The target is a CatB-related O-acetyltransferase from Bosea.

Target sequence: MRGALRRYVNPDNQTRQHLARLIARRPSQIAVGAYTYGRPKLRFPESGVRLRIGRYGSIADGVEIMLGGNHRLDWATTYPFPALPRLWPEAAGITGSDTSRGDVIIGHDVWLGSQCMVMSGVTIGHGAVVAARAVVTRDVPAYAIVAGNPARVVRMRFEAEQIAALLATRWWELPRDQVADLLPLLMSGQVEDLVAEINRRAGGA

Starting minibinder sequence: DPRLLTFALAMAAEAVGSGKTDEEAIAEYRERFKVEFRRLNPSGRPPTDEELAVYEKVARQELASARADFGA

Predicted starting complex, target first:
């Protein structure tokens, strides 16, 4: 309905539309790939760290992405006195009380489960799955499934050779019409058949 | 190794954020990749030239993708 019309005008996805104001104000800070859906809540976007979300992402309800909000654990206090200058003018000139662990990078074809949280400085590899209510505090390998708080790898989706082959296809960068042609293979467990078909098309066979 | 492939993604995004040229980013990637490769392998052996070439190709692909996504 209204989302479909916005996609025509902005030939893009729900997540990019959801974050459009932040993207417009800081175009080099936030990037969202095509065909990603979901409405993640970004916490502390004013931190200035970068957020990248790839293509074909599935972002469930209640997902939060932290871009900052870290307090110093190595100072005598965790309290951010400089952030309250009306109450604590004596803190003027003290810097570093509010921090971030760095950019958040989320690859292509990632599934972020309901109410999961992604902490600042985390990279989530292509094809990874974050289980519902997981708290991701460390990088997630491509095609890993992580769960829990702190999130840990539960298993890999495929064997190592299959993962390497899937990554090499870079199918998420193919034109839409080619992705549409590949749906019967993409939506199957036939990794080797998908890889072979993509390679056949690339080689002109 | 999926951890080494995810490493390429993270390194490419960092390079775009820092404003490095492709050549600078790849040179730094190669050196940091060697360290990470040894850390992740039980033997601690360095990567072969062939392994470096494969992962460098991946890093270049991720760098190009990140530049397209962030625009500037």
């Amino acid at each position: 309905m209204r989302g479909a019309l916005r996609r025509y005008v902005n030939p893009d996805n729900q997540t990019r539309q959801h974050l459009a104001r932040l993207i417009a104000r800081r175009p080099s800070q936030i990037a969202v790939g095509a065909y990603t859906y979901g409405r993640p809540k970004l916490r502390f976007p004013e931190s200035g760290v970068r957020l990248r979300i790839g293509r074909y992402g599935s972002i469930a309800d209640g997902v939060e992405i932290m871009l900052g909000g870290n307090h110093r654990l190595d100072w005598a206090t965790t309290y951010p006195f400089p952030a309250l200058p009306r109450l604590w003018p004596e803190a003027a000139g003290i810097t570093g009380s509010d921090t971030s662990r760095g950019d958040v990078i989320i690859g292509h074809d990632v599934w972020l489960g309901s109410q999961c949280m992604v902490m600042s400085g985390v990279t989530i590899g292509h094809g990874a799955v974050v289980a519902a209510r997981a708290v991701v505090t460390r990088d997630v390998p491509a095609y890993a499934i992580v769960a829990g708080n702190p999130a840990r790898v539960v298993r890999m989706r495929f064997e190592a050779e299959q993962i390497a082959a899937l990554l090499a296809t870079r199918w998420w960068e193919l034109p839409r019409d080619q992705v549409a042609d590949l749906l019967p293979l993409l939506m199957s467990g036939q990794v080797e058949d998908l890889v072979a078909e993509i390679n056949r098309r690339a080689g002109g066979a | 190794d999926p951890r080494l492939l995810t490493f390429a993604l993270a390194m490419a995004a960092e390079a775009v954020g820092s404003g490095k040229t492709d050549e600078e980013a790849i040179a730094e990637y190669r050196e940091r990749f060697k360290v990470e490769f040894r850390r992740l392998n039980p033997s601690g052996r360095p990567p072969t030239d062939e392994e470096l070439a494969v992962y460098e190709k991946v890093a270049r692909q991720e760098l190009a993708s990140a530049r397209a996504d962030f625009g500037a």

None of these binders has been made or assayed, and all structures and binding effects are predictions.

## Mutant 1: R3E/F70R

With R3E/F70R introduced, predicted affinity falls, and the starting design remains the parent. There, binder Arg3 rests on target Pro141, and binder Phe70 on target Ala31, Arg50, Leu51 and Arg52. The mutant cannot be placed reliably. Charge repulsion from the target arginines may contribute, but neither mutation is examined alone.

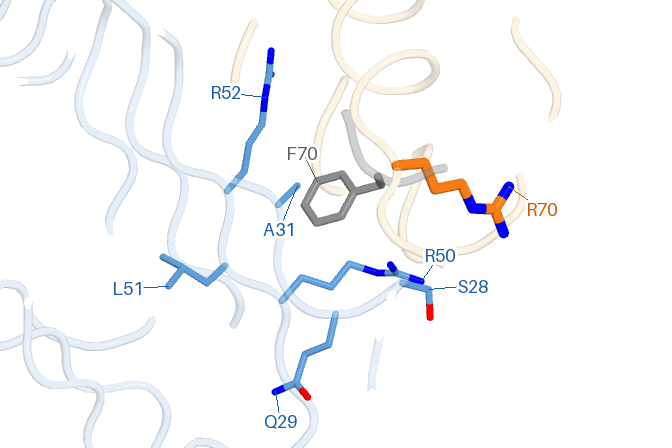
F70R overlaid on the parent's pose near target Ala31, Arg50 and Arg52, with the old side chain gray, the new orange and target residues blue. These views use one predicted model apiece and draw its polar contacts as dashes; the description keeps to bonds found in a majority of the models.

## Mutant 2: A13L/E62D

A13L/E62D modifies the binder next, and its predicted affinity falls. In the parent, which is kept, binder Ala13 touches target Ile105, while binder Glu62 hydrogen-bonds to target His126 and forms a salt bridge with target Arg170. The shorter aspartate may not reach both, although the mutant's binding mode is uncertain.

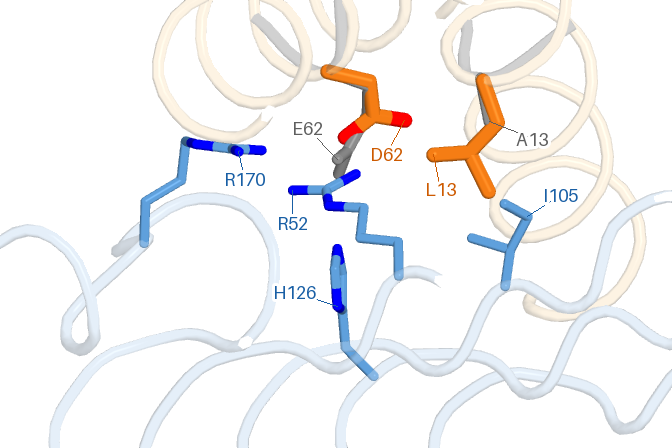
A13L/E62D overlaid on the parent's pose near target Ile105, His126 and Arg170.

## Mutant 3: A10K

Predicted binding by the A10K mutant far surpasses that of the parent. Binder Lys10 preserves alanine's contact with target Thr123 and adds a salt bridge to target Asp139, the likely source of the gain. Elsewhere, hydrogen bonds appear to target Arg50 and His108. This mutant becomes the parent.

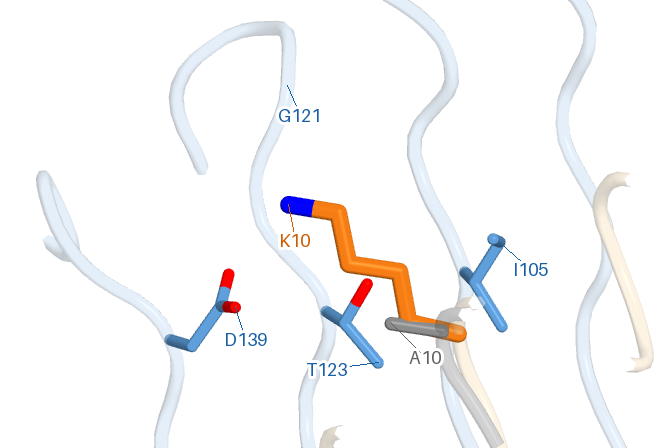
A10K with target Thr123 and Asp139.

## Mutant 4: S65K/D69N

Given S65K/D69N, predicted binding drops sharply, and the pair is discarded. In the parent, binder Ser65 hydrogen-bonds to target His108 and Glu173, and binder Asp69 pairs with target Arg55. No dependable mutant complex emerges. Lysine may crowd the serine's site, while asparagine removes the charge needed for the salt bridge.

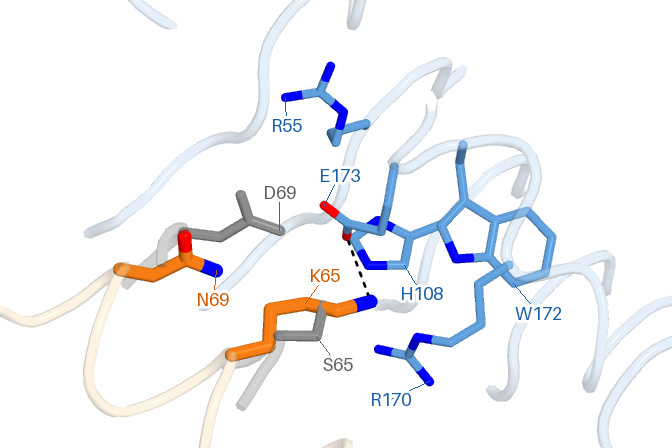
S65K/D69N with target Arg55, His108 and Glu173.

## Mutant 5: A13L/E14H

Carrying A13L/E14H, the binder is expected to attach less firmly. Binder Leu13 extends beyond target Ile105 to target Asp103 and Arg50, making a backbone hydrogen bond with the latter. Binder His14, however, loses the glutamate's backbone hydrogen bond with that arginine and only grazes the surface. The parent is retained.

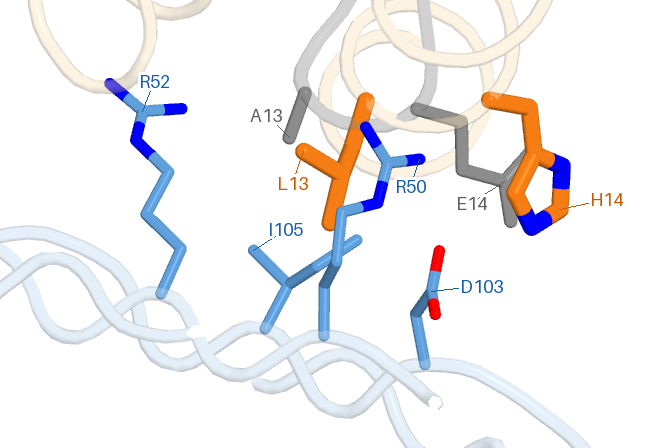
A13L/E14H with target Arg50, Asp103 and Ile105.

## Mutant 6: A13W/E62T

The interface computed for A13W/E62T is likely far worse than the parent's. Binder Trp13 spreads from target Ile105 onto neighbors including Arg52 and His108, while binder Thr62 gives up the links to target His126 and Arg170. Hydrogen bonds from binder Pro2, Thr6 and Ser65 also vanish, suggesting a wider disturbance. Neither mutation is kept.

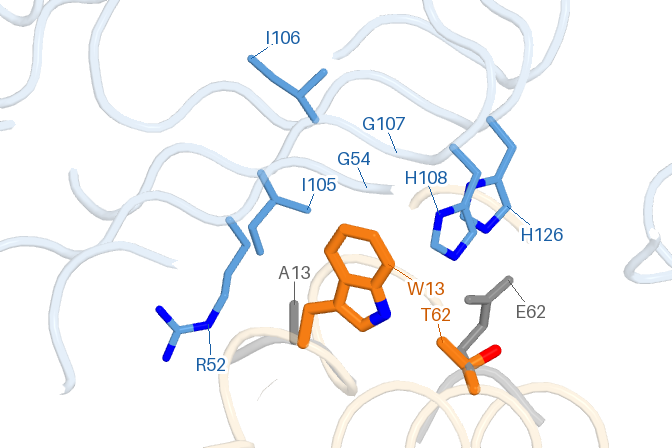
A13W/E62T with target Arg52, Ile105, His108 and His126.

## Mutant 7: L5D/E14L

With L5D/E14L introduced, predicted affinity rises, and both mutations carry forward. Binder Asp5 touches target Leu167 as leucine does in the parent. Binder position 14 trades a backbone hydrogen bond with target Arg50 for packing against target Asp103 and Ile105. Covering the nonpolar isoleucine plausibly helps, though the two contributions are not separated.

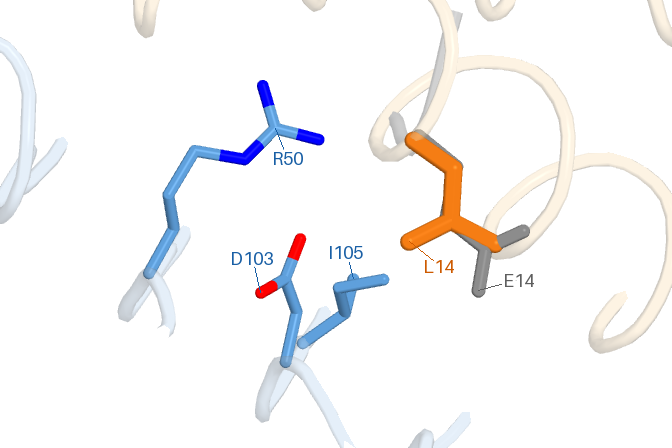
E14L with target Arg50, Asp103 and Ile105.

## Mutant 8: T6N/A13L

The binder is modified through T6N/A13L, and its predicted affinity falls. Binder Thr6 hydrogen-bonds to the target backbone at Val140 and Ala142, whereas asparagine keeps only the Val140 bond. Binder Leu13 again reaches target Arg50 and Asp103, but binder Pro2 loses its backbone bond to target Ala142. The parent stands.

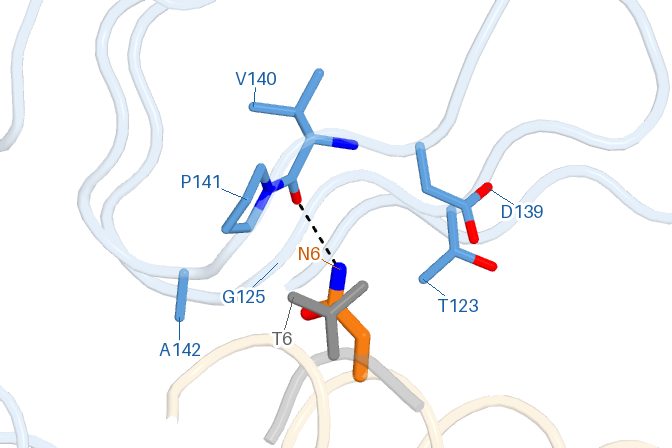
T6N with target Thr123, Val140 and Ala142.

## Mutant 9: T6H/L14Q

Predicted binding by the T6H/L14Q mutant trails far behind the parent's, so it is set aside. Binder His6 hydrogen-bonds to target Asp139 instead of the backbone of target Val140 and Ala142, perhaps because its ring cannot sit as close as threonine. Binder Gln14 recovers the backbone bond with target Arg50 but forfeits leucine's packing against target Asp103 and Ile105.

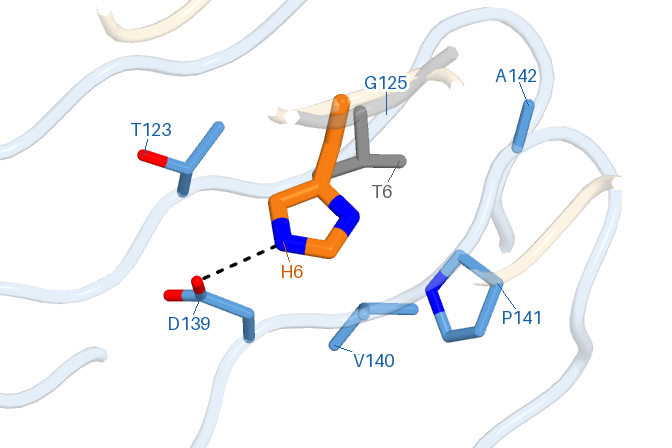
T6H with target Asp139, Val140 and Ala142.

## Mutant 10: A13V/S18E

Given A13V/S18E, predicted binding rises, and this mutant becomes the parent. Binder Val13 retains contact with target Ile105 and adds target Arg52, while binder position 18 only brushes target Arg50 as either serine or glutamate. A compact branched side chain may fill the space at 13 well, but its effect is not isolated.

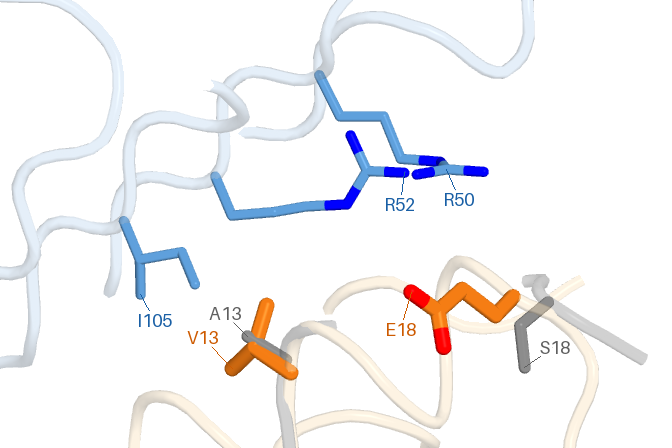
A13V/S18E with target Arg50, Arg52 and Ile105.

## Mutant 11: D5Y

Carrying D5Y, the binder is expected to attach about as firmly as the parent. Aspartate and tyrosine both lie against target Leu167, and the ring finds no further partner, suggesting a tolerant position. Binder Asp5 stays.

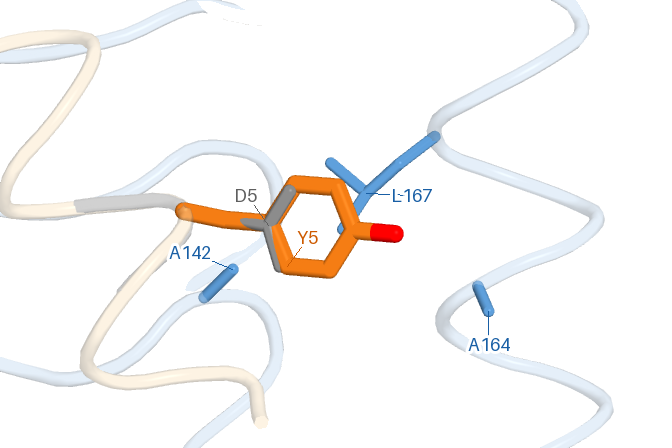
D5Y with target Ala164 and Leu167.

## Mutant 12: V13K

The interface computed for V13K is likely much poorer than the parent's. Binder Lys13 touches target Asp103 and Ile105 but loses valine's contact with target Arg52, and binder Leu14 leaves target Ile105. A long, positive side chain probably fits badly beside an arginine and a nonpolar patch. Valine is retained.

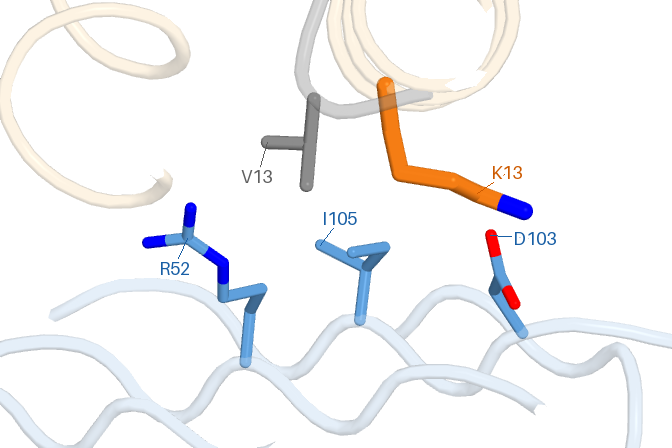
V13K with target Arg52, Asp103 and Ile105.

## Mutant 13: P2F/L9S

With P2F/L9S introduced, predicted affinity falls steeply, and the parent is kept. There, binder Pro2 nestles among target Pro141, Ala142, Met156 and Ile163, and binder Leu9 covers target Ile105, Thr123 and His126. The mutant's placement is unresolved. Phenylalanine may be too bulky, and serine would supply little of leucine's nonpolar surface.

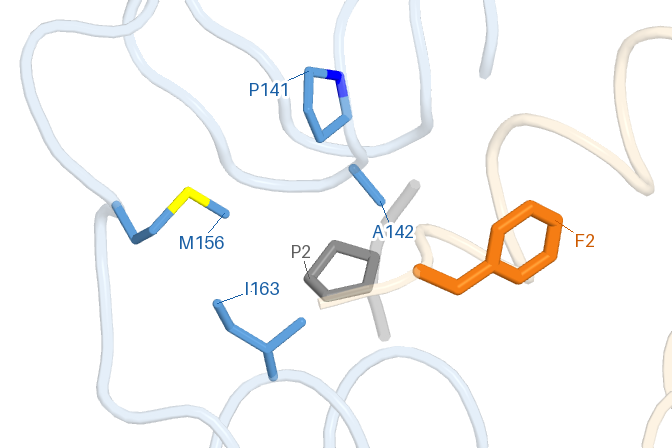
P2F overlaid on the parent's pose near target Pro141, Ala142, Met156 and Ile163.

## Mutant 14: L14F/E62H

When L14F/E62H modifies the binder, its predicted affinity falls greatly. Binder Phe14 keeps leucine's partners, target Asp103 and Ile105. Binder His62 still hydrogen-bonds to target His126 but lacks the salt bridge to target Arg170. The missing charge is a plausible cause, although phenylalanine's bulk may also matter. Neither mutation advances.

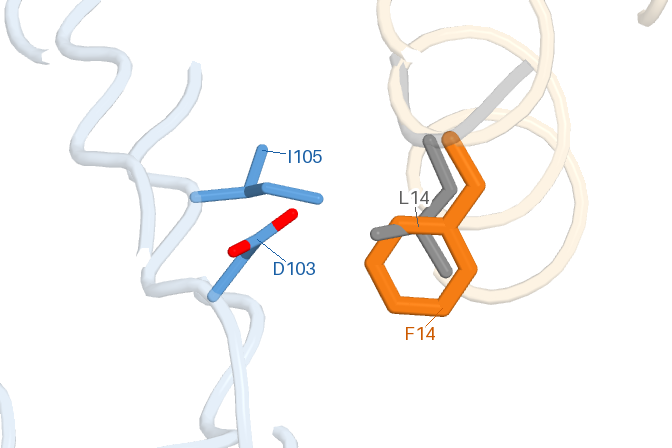
L14F with target Asp103 and Ile105.

## Mutant 15: P2I/R3F

Predicted binding by the P2I/R3F mutant falls far short of the parent's, and both mutations are dropped. Binder Ile2 retains proline's packing partners, and binder Phe3 meets target Pro141 as arginine does. However, the backbone hydrogen bond from binder position 2 to target Ala142 disappears, suggesting that local geometry matters as well as nonpolar contact.

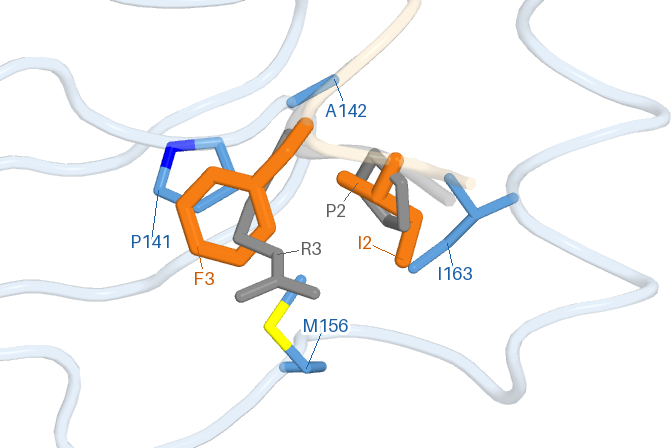
P2I/R3F with target Pro141, Ala142, Met156 and Ile163.

## Mutant 16: D5Y/Y29F

Given D5Y/Y29F, predicted binding stays roughly level, and the parent is unchanged. Binder Tyr5 again preserves the contact with target Leu167. Binder position 29, on helix 2, makes no persistent target contact with or without its hydroxyl group.

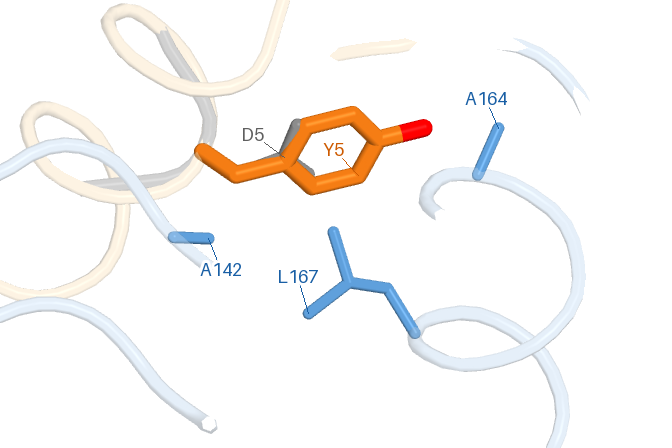
D5Y with target Ala142, Ala164 and Leu167.

## Mutant 17: Q61E

The interface computed for Q61E is likely on a par with the parent's. Binder position 61 leans on target Arg170 in both designs, and the added negative charge yields no salt bridge. Glutamine is kept.

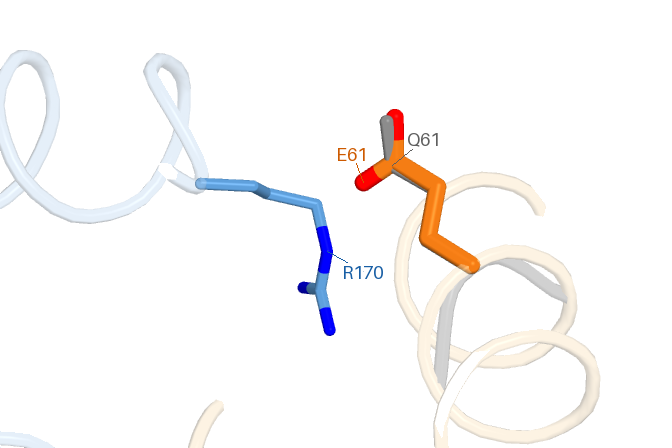
Q61E with target Arg170.

## Final design and target preferences

The best design is mutant 10, which carries L5D/A10K/A13V/E14L/S18E relative to the start and is predicted to bind far better than it.

Final sequence: DPRLDTFALKMAVLAVGEGKTDEEAIAEYRERFKVEFRRLNPSGRPPTDEELAVYEKVARQELASARADFGA

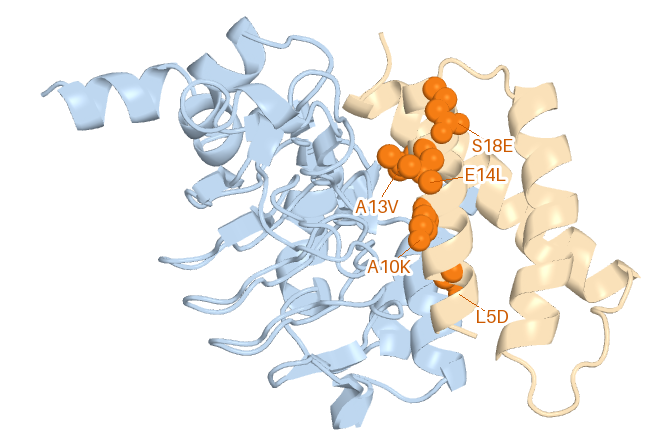
The final complex, with the target pale blue, the binder pale orange and side chains differing from the start as orange spheres.

The predictions favor an interface carried by binder helices 1 and 3. On helix 1, Pro2 and Thr6 hydrogen-bond to the backbone of the target's Val140–Ala142 loop. Binder Lys10, the only gain traced to a single mutation, pairs with target Asp139. Aliphatic side chains at binder Leu9, Val13 and Leu14 surround target Ile105.

On helix 3, the favored design has Glu62 bridging target His126 and Arg170, a small polar Ser65 bonding to target His108 and Glu173, an acidic Asp69 facing target Arg55, and an aromatic Phe70 against target Ala31, Arg52 and Ile53. Binder positions 5, 29 and 61 appear to tolerate the substitutions examined.

The predictions disfavor lysine at binder position 13. Less certainly, because the evidence comes from double mutants, they also argue against leucine or tryptophan there, and against replacing binder Pro2, Thr6 or Glu62.